Designing a nanobody against cerato-platanin

The target in this example was cerato-platanin from Polyporales, a member of a family of small proteins secreted by fungi. The binder was a nanobody, a single antibody domain that meets its target mainly through three loops, CDR1, CDR2 and CDR3. Both the structures and the outcomes described here were computed from models of the two proteins together; none was measured in a laboratory. Residues are numbered sequentially along each chain as shown.

Target sequence: MRSSTFASVAALLAFPVVHGQDMGTPMNVSVSFDQTYDNPNNSMDLVACSDGINGLITRNGWTTFGQASGFPNIGGSFAVAGFDSPNCGTCWQLSFAATNKTLNVLAIDVAPLGFNIALEAMNVLTNNASVDLGRVEMTAVQVDATGCEQGGVKKLPPSVHG
Starting nanobody sequence: QVQLVESGGGLVRPGGSLRLSCAASGSIFSINKMGWYRQAPGKQRELVARISPTGYTRYADSVKGRFTISRDNAKNAVYLQMNSLKPEDTAVYYCNAIILNAPKGEYWGQGTQVTVSS

A model of the two together, with the target as the first chain:
Amino acid sequence: MRSSTFASVAALLAFPVVHGQDMGTPMNVSVSFDQTYDNPNNSMDLVACSDGINGLITRNGWTTFGQASGFPNIGGSFAVAGFDSPNCGTCWQLSFAATNKTLNVLAIDVAPLGFNIALEAMNVLTNNASVDLGRVEMTAVQVDATGCEQGGVKKLPPSVHG
Amino acid sequence: QVQLVESGGGLVRPGGSLRLSCAASGSIFSINKMGWYRQAPGKQRELVARISPTGYTRYADSVKGRFTISRDNAKNAVYLQMNSLKPEDTAVYYCNAIILNAPKGEYWGQGTQVTVSS
């Protein structure tokens, strides 16, 4: 039988190890879902973090949602104020107290009320109850961008362009 | 409610010019990209030109060098200058706008006819 040890950092939380220096102050945010973010073929042209010097098409060549790091754990964040926000591509750890689950999501779009994320991502946090819940309060903390890399494979290739 | 209003279509001879205009109205928090698409009878709607809020542009290959897109952010307006028009440019031209929030969505005008015939 599996023993349930939640030592994972639960500690978590304040995981001071990895993002202790880079973690912001935890804040309460409203979180909803939008299945537009679940479709890997949707164009990055649809979101705030598209073109422009800070956009993710420009910086990383991601033209579709499926190319975005950590897809489908992507969505809108209050931190992205509009087109070409300097906060494009920031990584946010969401925590849902009711389930004690956390998940890192990549900010690619606006969401003035807090976060608006892929249904699949919200379902990880809600134990598949997102459609029934609709919109819930969670805790959000900005973490280092490496927290949203797919498998943490690469450190960072700044986009180079010609 | 967001509304896109196009103008500037019409009948023109091959080699002529037209300028399309489109303005967005309503309670608009932030307009992202604006652009022009066109649809000829029996064909799919296709991108003609698109422009970001900061002036980044994209054109269909068939119109590069002949068409120029521009925008006026203060007026929430987008323009398409069409030069050296050809019969194959005949289509209904639709204004398009992407709005990031309140309300988020992709919005379309009703279209304006452009007819190029000798």

In the starting model, the nanobody sat on a surface of the target with two characters. One part was acidic, with target Asp45, Asp51 and Asp109. The other was largely apolar, with target Leu46, Val47, Ala48, Val110 and Pro112, and target Phe83 stood as a separate aromatic contact. Binder Lys33 in CDR1 and Arg50 and Arg58 in CDR2 formed salt bridges with the acidic part, as did Lys104 in CDR3 with Asp109. Binder Ile98, Leu100 and Asn101, all in CDR3, covered the apolar part, while Asn32, Ser52 and Pro53 lay against Phe83. Each step below changed one or more binder residues and was compared with the parent sequence, the best design up to that point.

The first step was a single mutation in CDR2, Ser52 to Phe. It underperformed the parent sequence in silico, so the parent stayed as it was. Ser52 had rested against target Phe83, and the model could not place Phe52 reliably. A large, rigid ring may simply have been too bulky where a small side chain had fitted.

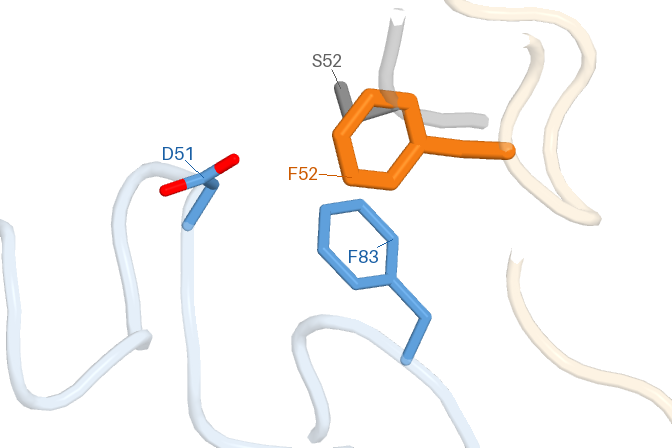
Ser52 to Phe in close-up, with the old side chain in gray, the new one in orange, and target Asp51 and Phe83 in blue. Here and below, any dashes link polar atoms that lie close in one sampled model; some don't hold up in repeat predictions, and the text doesn't count them.

The second step changed CDR1, with Lys33 to Met. This variant also underperformed in silico and was set aside. Lys33 had formed salt bridges with target Asp45 and Asp51. Methionine is of similar length but carries no charge, so the likely cost was the loss of attraction to two acids.

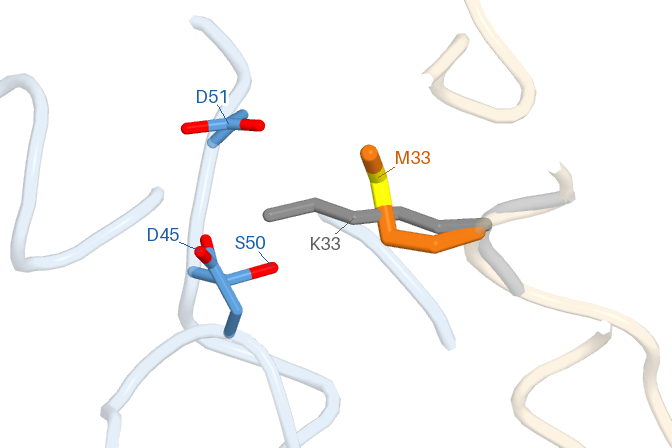
Lys33 to Met, laid onto the parent's pose, with target Asp45, Ser50 and Asp51.

Three mutations came together in the third step: Asn32 to Leu and Lys33 to Ala in CDR1, and Asn101 to Thr in CDR3. The combination was outperformed in silico by the parent sequence, which was kept. Asn32 had touched target Phe83, Lys33 had bridged Asp45 and Asp51, and Asn101 had lain against Val110 and Pro112. None of the three replacements had a dependable position in the model. Losing the positive charge at position 33 probably hurt again, but the shares of the other two cannot be separated.

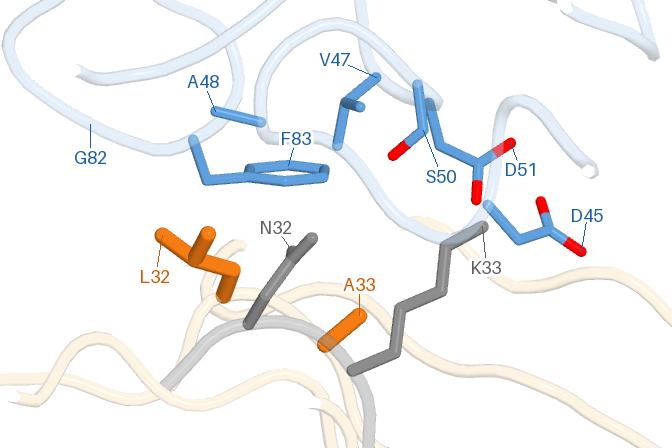
Asn32 to Leu and Lys33 to Ala, with target Asp45, Val47, Ala48, Ser50, Asp51, Gly82 and Phe83.

The fourth step tested Ile98 to Trp in CDR3. It underperformed in silico, and the parent sequence was retained. Ile98 had packed against target Leu46. Tryptophan is also apolar, so size is the more likely problem: its double ring may have been too large for the space isoleucine had filled.

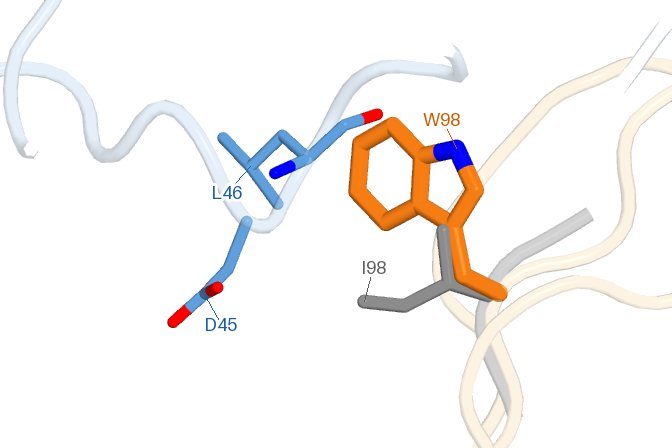
Ile98 to Trp, laid onto the parent's pose, with target Asp45 and Leu46.

Next came a pair, Pro53 to Trp in CDR2 and Leu100 to Lys in CDR3. Together they underperformed the parent sequence in silico and were not carried forward. Pro53 had lain against target Phe83, and Leu100 had covered Val47, Ala48 and Val110. A charged lysine is poorly suited to such an apolar surface, which may explain part of the loss, although the effect of Trp53 was not isolated.

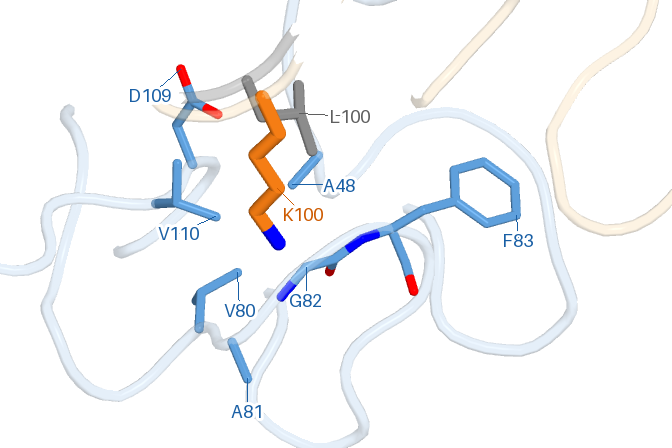
Leu100 to Lys, laid onto the parent's pose, with target Ala48, Val80, Ala81, Gly82, Phe83, Asp109 and Val110.

The sixth step reversed a charge in CDR2, with Arg50 to Asp. It outperformed the parent sequence in silico by a large margin and became the new parent. The contacts would have suggested the opposite. Arg50 had formed a salt bridge with target Asp45, whereas Asp50 made none and sat near target Asp51, which has the same negative charge. The modelled contacts therefore do not explain the gain.

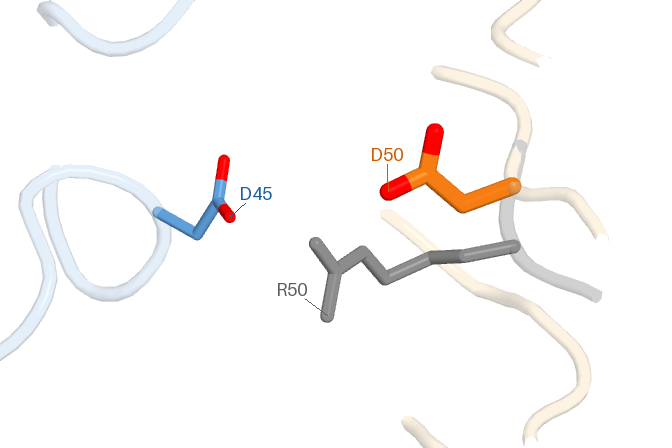
Arg50 to Asp, with target Asp45.

With Asp50 in place, two more CDR2 residues were changed: Tyr56 to Phe and Arg58 to Tyr. The pair fell far behind the parent sequence in silico and was dropped. In the parent, Tyr56 packed against target Asp51, Gly52 and Phe83, while Arg58 held a salt bridge with Asp45. Phenylalanine differs from tyrosine only by a missing hydroxyl, but Tyr58 gave up a full positive charge. That loss may have contributed, though the two mutations were never tested apart.

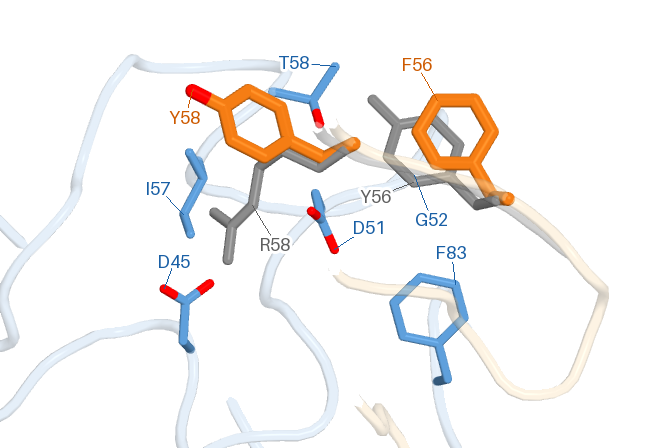
Tyr56 to Phe and Arg58 to Tyr, laid onto the parent's pose, with target Asp45, Asp51, Gly52, Ile57, Thr58 and Phe83.

The following step combined Ile31 to Leu in CDR1, Asp50 back to Arg in CDR2, and Leu100 to Tyr in CDR3. It underperformed in silico by a wide margin, and the parent sequence kept Asp50. Again the contacts gave no reason. Arg50 recovered its salt bridge with target Asp45, Lys33 gained a hydrogen bond to Ser50, Tyr100 covered the same target residues as Leu100, and position 31 had no steady contact either way. The return to arginine is a natural suspect, since the opposite change had brought a large gain on its own, but the other two mutations are not cleared.

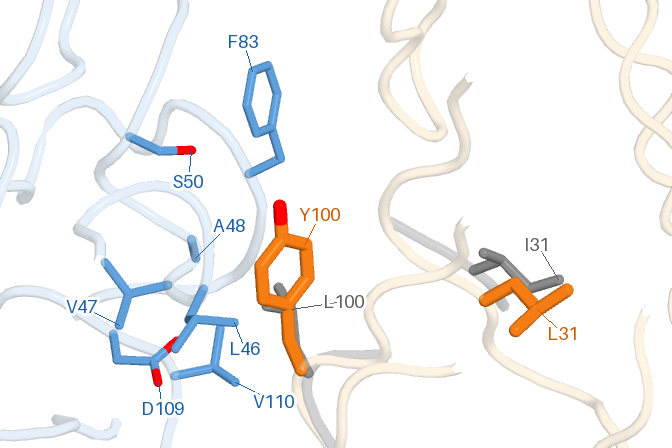
Ile31 to Leu and Leu100 to Tyr, with target Leu46, Val47, Ala48, Ser50, Phe83, Asp109 and Val110.

The ninth step joined Ser52 to Gln in CDR2 with Leu100 to Tyr and Gly105 to Ala in CDR3. This trio outperformed the parent sequence in silico, and all three mutations were carried forward. Gln52 still lay against target Phe83. Tyr100 kept Val47 and Ala48 and reached Leu46 in place of Val110, while position 105 touched nothing steadily before or after. Elsewhere, Lys33 gained a hydrogen bond to the backbone of Asp45, Asn101 gained one to the backbone of Val110, and Lys104 packed against Thr36, although Pro53 lost Phe83. The tyrosine ring probably suited the apolar surface, but the gain belongs to the trio.

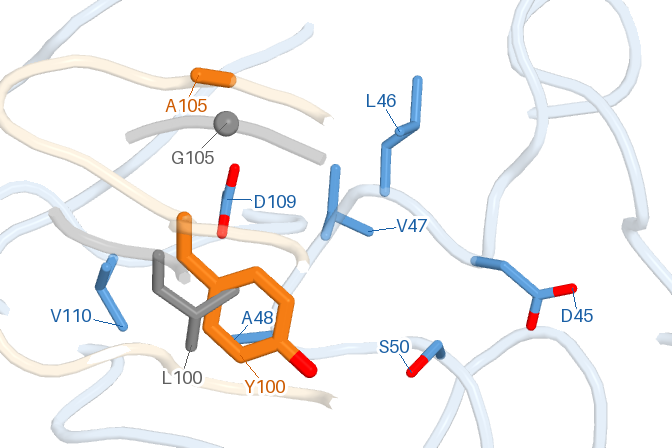
Leu100 to Tyr and Gly105 to Ala, with target Asp45, Leu46, Val47, Ala48, Ser50, Asp109 and Val110.

Two charged residues were then introduced, with Tyr56 to Asp in CDR2 and Tyr100 to Lys in CDR3. The variant did far worse than the parent sequence in silico and was rejected. Tyr56 had packed against target Asp51, Gly52 and Phe83, and Tyr100 against Leu46, Val47 and Ala48. Each ring was replaced by a charge that seems out of place, negative beside Asp51 in one case and on an apolar surface in the other, though their separate effects are unknown.

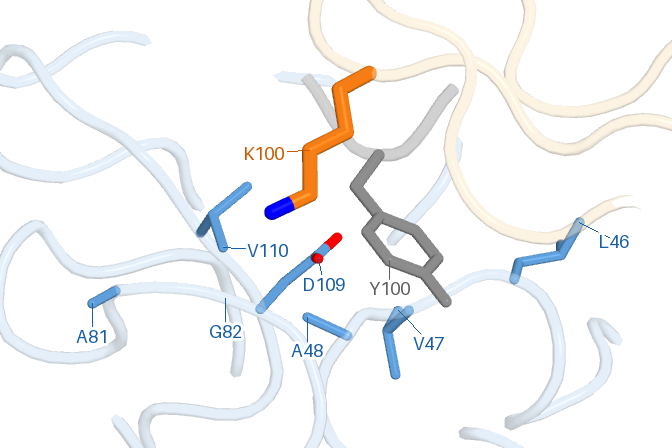
Tyr100 to Lys, laid onto the parent's pose, with target Leu46, Val47, Ala48, Ala81, Gly82, Asp109 and Val110.

The next step paired Lys33 to Arg in CDR1 with Tyr56 to His in CDR2. It outperformed the parent sequence in silico and replaced it. Arg33 kept the hydrogen bond to the backbone of target Asp45 and the salt bridge with Asp51. It lost the salt bridge with Asp45 but gained a hydrogen bond to Ser50. His56 kept only Phe83 of the contacts Tyr56 had made, and Lys104 now also packed against Leu46. Arginine keeps the positive charge and offers more hydrogen-bonding groups than lysine, which may have helped, but the two mutations were not separated.

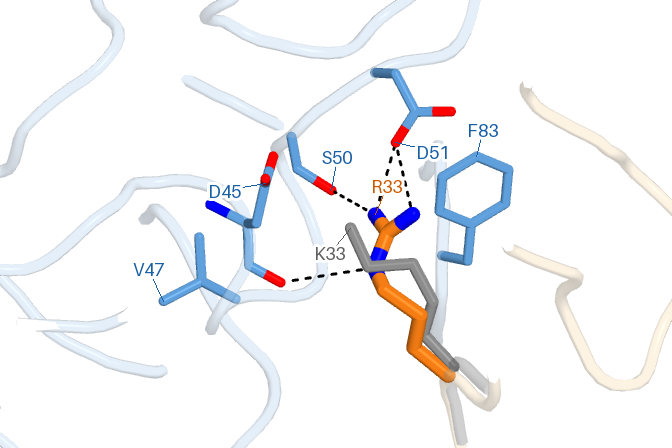
Lys33 to Arg, with target Asp45, Val47, Ser50, Asp51 and Phe83.

Position 33 was then tested alone, with Arg33 to Gly. The result was far worse than the parent sequence in silico, and Arg33 stayed. Glycine has no side chain with which to replace the salt bridge to target Asp51 or the hydrogen bonds to Ser50 and the Asp45 backbone, and their loss is the likely cause.

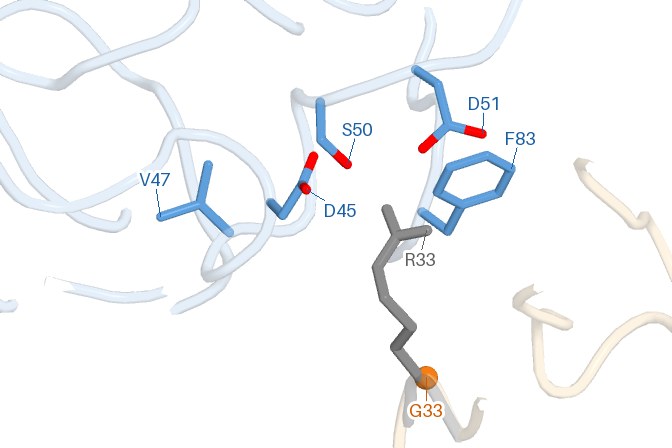
Arg33 to Gly, laid onto the parent's pose, with target Asp45, Val47, Ser50, Asp51 and Phe83.

The thirteenth step changed Arg33 to Glu in CDR1, Arg58 to Phe in CDR2 and Ile98 to Leu in CDR3. It underperformed the parent sequence in silico by a large margin and was discarded. Arg58 had been bridging both target Asp45 and Asp51, and Ile98 had packed against Leu46. Glu33 would have placed a negative charge opposite target acids, and Phe58 removed a positive one, so lost charge attraction is a reasonable explanation for at least part of the drop. The milder change at Ile98 cannot be judged from this.

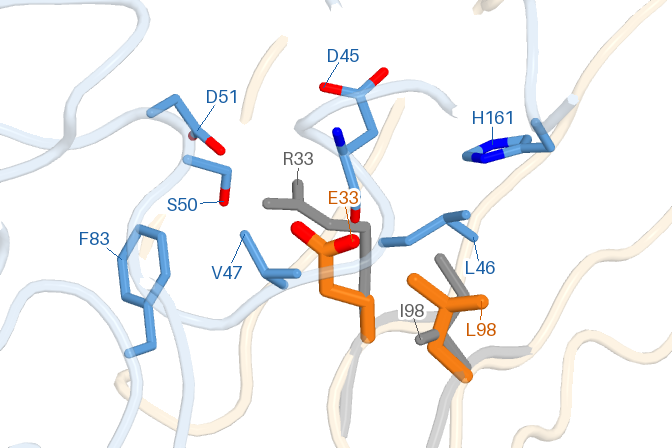
Arg33 to Glu and Ile98 to Leu, laid onto the parent's pose, with target Asp45, Leu46, Val47, Ser50, Asp51, Phe83 and His161.

Two CDR3 mutations followed, Asn96 to Gly and Ile98 to Asn. The parent sequence outperformed this pair in silico by a large margin and was kept. Asn96 had made no steady contact with the target, while Ile98 had packed against Leu46. A polar asparagine is a poor match for that leucine, which may have mattered, but glycine at position 96 could also have played a part.

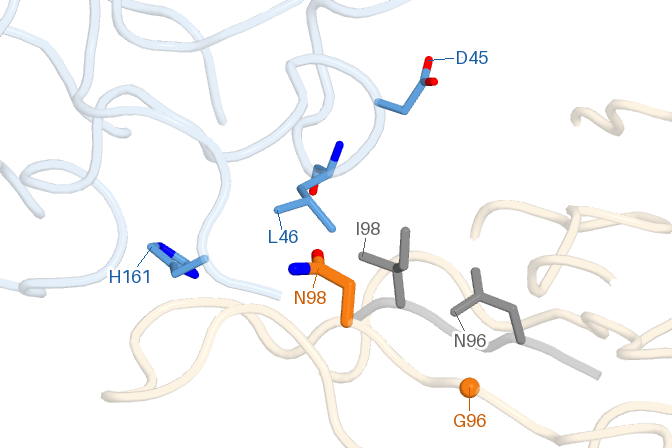
Asn96 to Gly and Ile98 to Asn, with target Asp45, Leu46 and His161.

The fifteenth step combined Arg33 to Phe in CDR1 with Ile98 to Val and Glu106 to Val in CDR3. It ranked far below the parent sequence in silico, which remained unchanged. The model placed the nanobody differently on the target: Phe33 lay against Ser32 and Arg135, Val98 had no steady contact, and Val106 made only slight contact with Pro112. In the parent, Ile98 and Glu106 had both packed against Leu46. Without its positive charge, position 33 probably no longer held the binder to the acidic part, though all three mutations may have contributed to the shift.

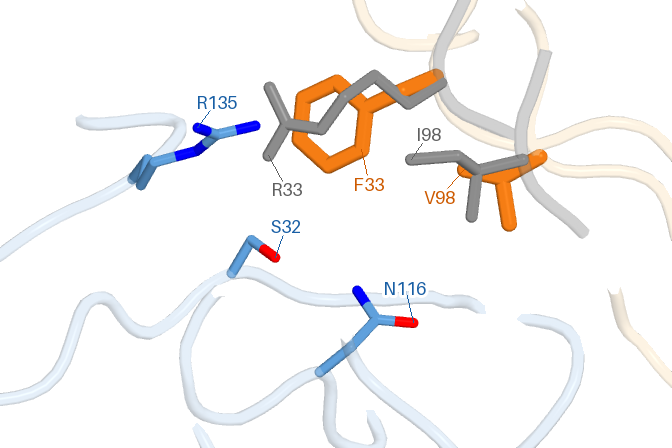
Arg33 to Phe and Ile98 to Val, with the old binder laid onto the new pose and target Ser32, Asn116 and Arg135 shown.

The sixteenth step trimmed three side chains: Arg33 to Leu in CDR1, and Ile98 to Ala and Tyr100 to Ser in CDR3. It underperformed by a large margin in silico, and the parent sequence stood. Tyr100 had by then packed against target Leu46, Val47, Ala48 and Val110. The mutations removed a charge and much of the apolar cover at once, a plausible reason for the drop, but one that cannot be divided among them.

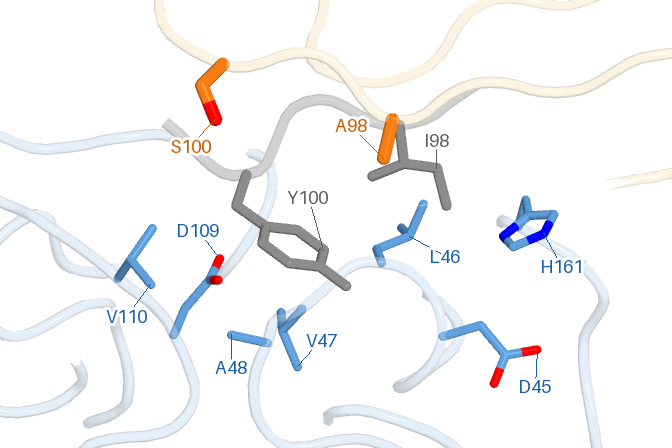
Arg33 to Leu, Ile98 to Ala and Tyr100 to Ser were made together; Ile98 to Ala and Tyr100 to Ser are shown here, laid onto the parent's pose, with target Asp45, Leu46, Val47, Ala48, Asp109, Val110 and His161.

The best design was therefore the parent that emerged from the eleventh step, carrying Arg33, Asp50, Gln52, His56, Tyr100 and Ala105. It outperformed the starting design in silico by a large margin.

Final nanobody sequence: QVQLVESGGGLVRPGGSLRLSCAASGSIFSINRMGWYRQAPGKQRELVADIQPTGHTRYADSVKGRFTISRDNAKNAVYLQMNSLKPEDTAVYYCNAIIYNAPKAEYWGQGTQVTVSS

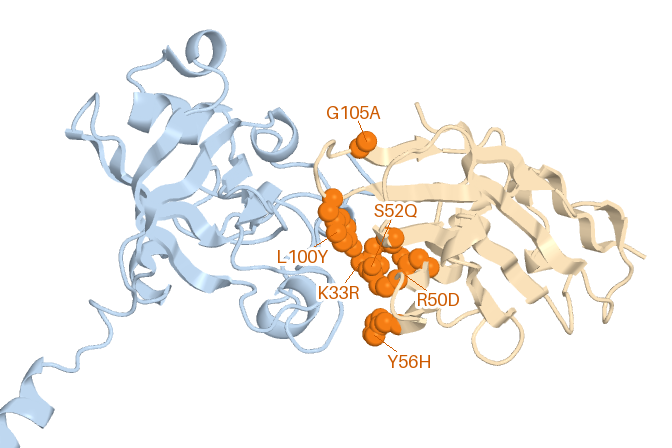
The whole final complex, with the target in pale blue, the binder in pale orange, and the side chains that differ from the start as orange spheres.

Overall, the predictions favored a binder that matched both characters of this surface. Facing target Asp45, Ser50 and Asp51, position 33 needed a positive side chain. Removing the charge hurt in both single tests, and arginine arrived in a pair that outperformed lysine. Arg58 appeared to serve the same acidic area, though it was only ever replaced alongside other residues. Positive charge was not welcome everywhere, however: at position 50 aspartate was strongly favored over arginine, for reasons the contacts do not show.

Over target Leu46, Val47, Ala48 and Val110, position 100 suited an apolar or aromatic side chain, with tyrosine in the best design. Lysine and serine there appeared only in combinations that did worse. Isoleucine remained the best choice at position 98; tryptophan failed alone, and the smaller, polar or similar replacements failed in company. Against target Phe83, Gln52 and His56 were both part of improved combinations, while phenylalanine at position 52 was unfavorable. Asn101 and Lys104 supported the CDR3 contacts and are sensible to keep, although Lys104 was never varied and Asn101 was changed only within a group. The predictions advise against removing the positive charge at position 33, placing a charge on the apolar area, or forcing a large ring into positions 52 or 98.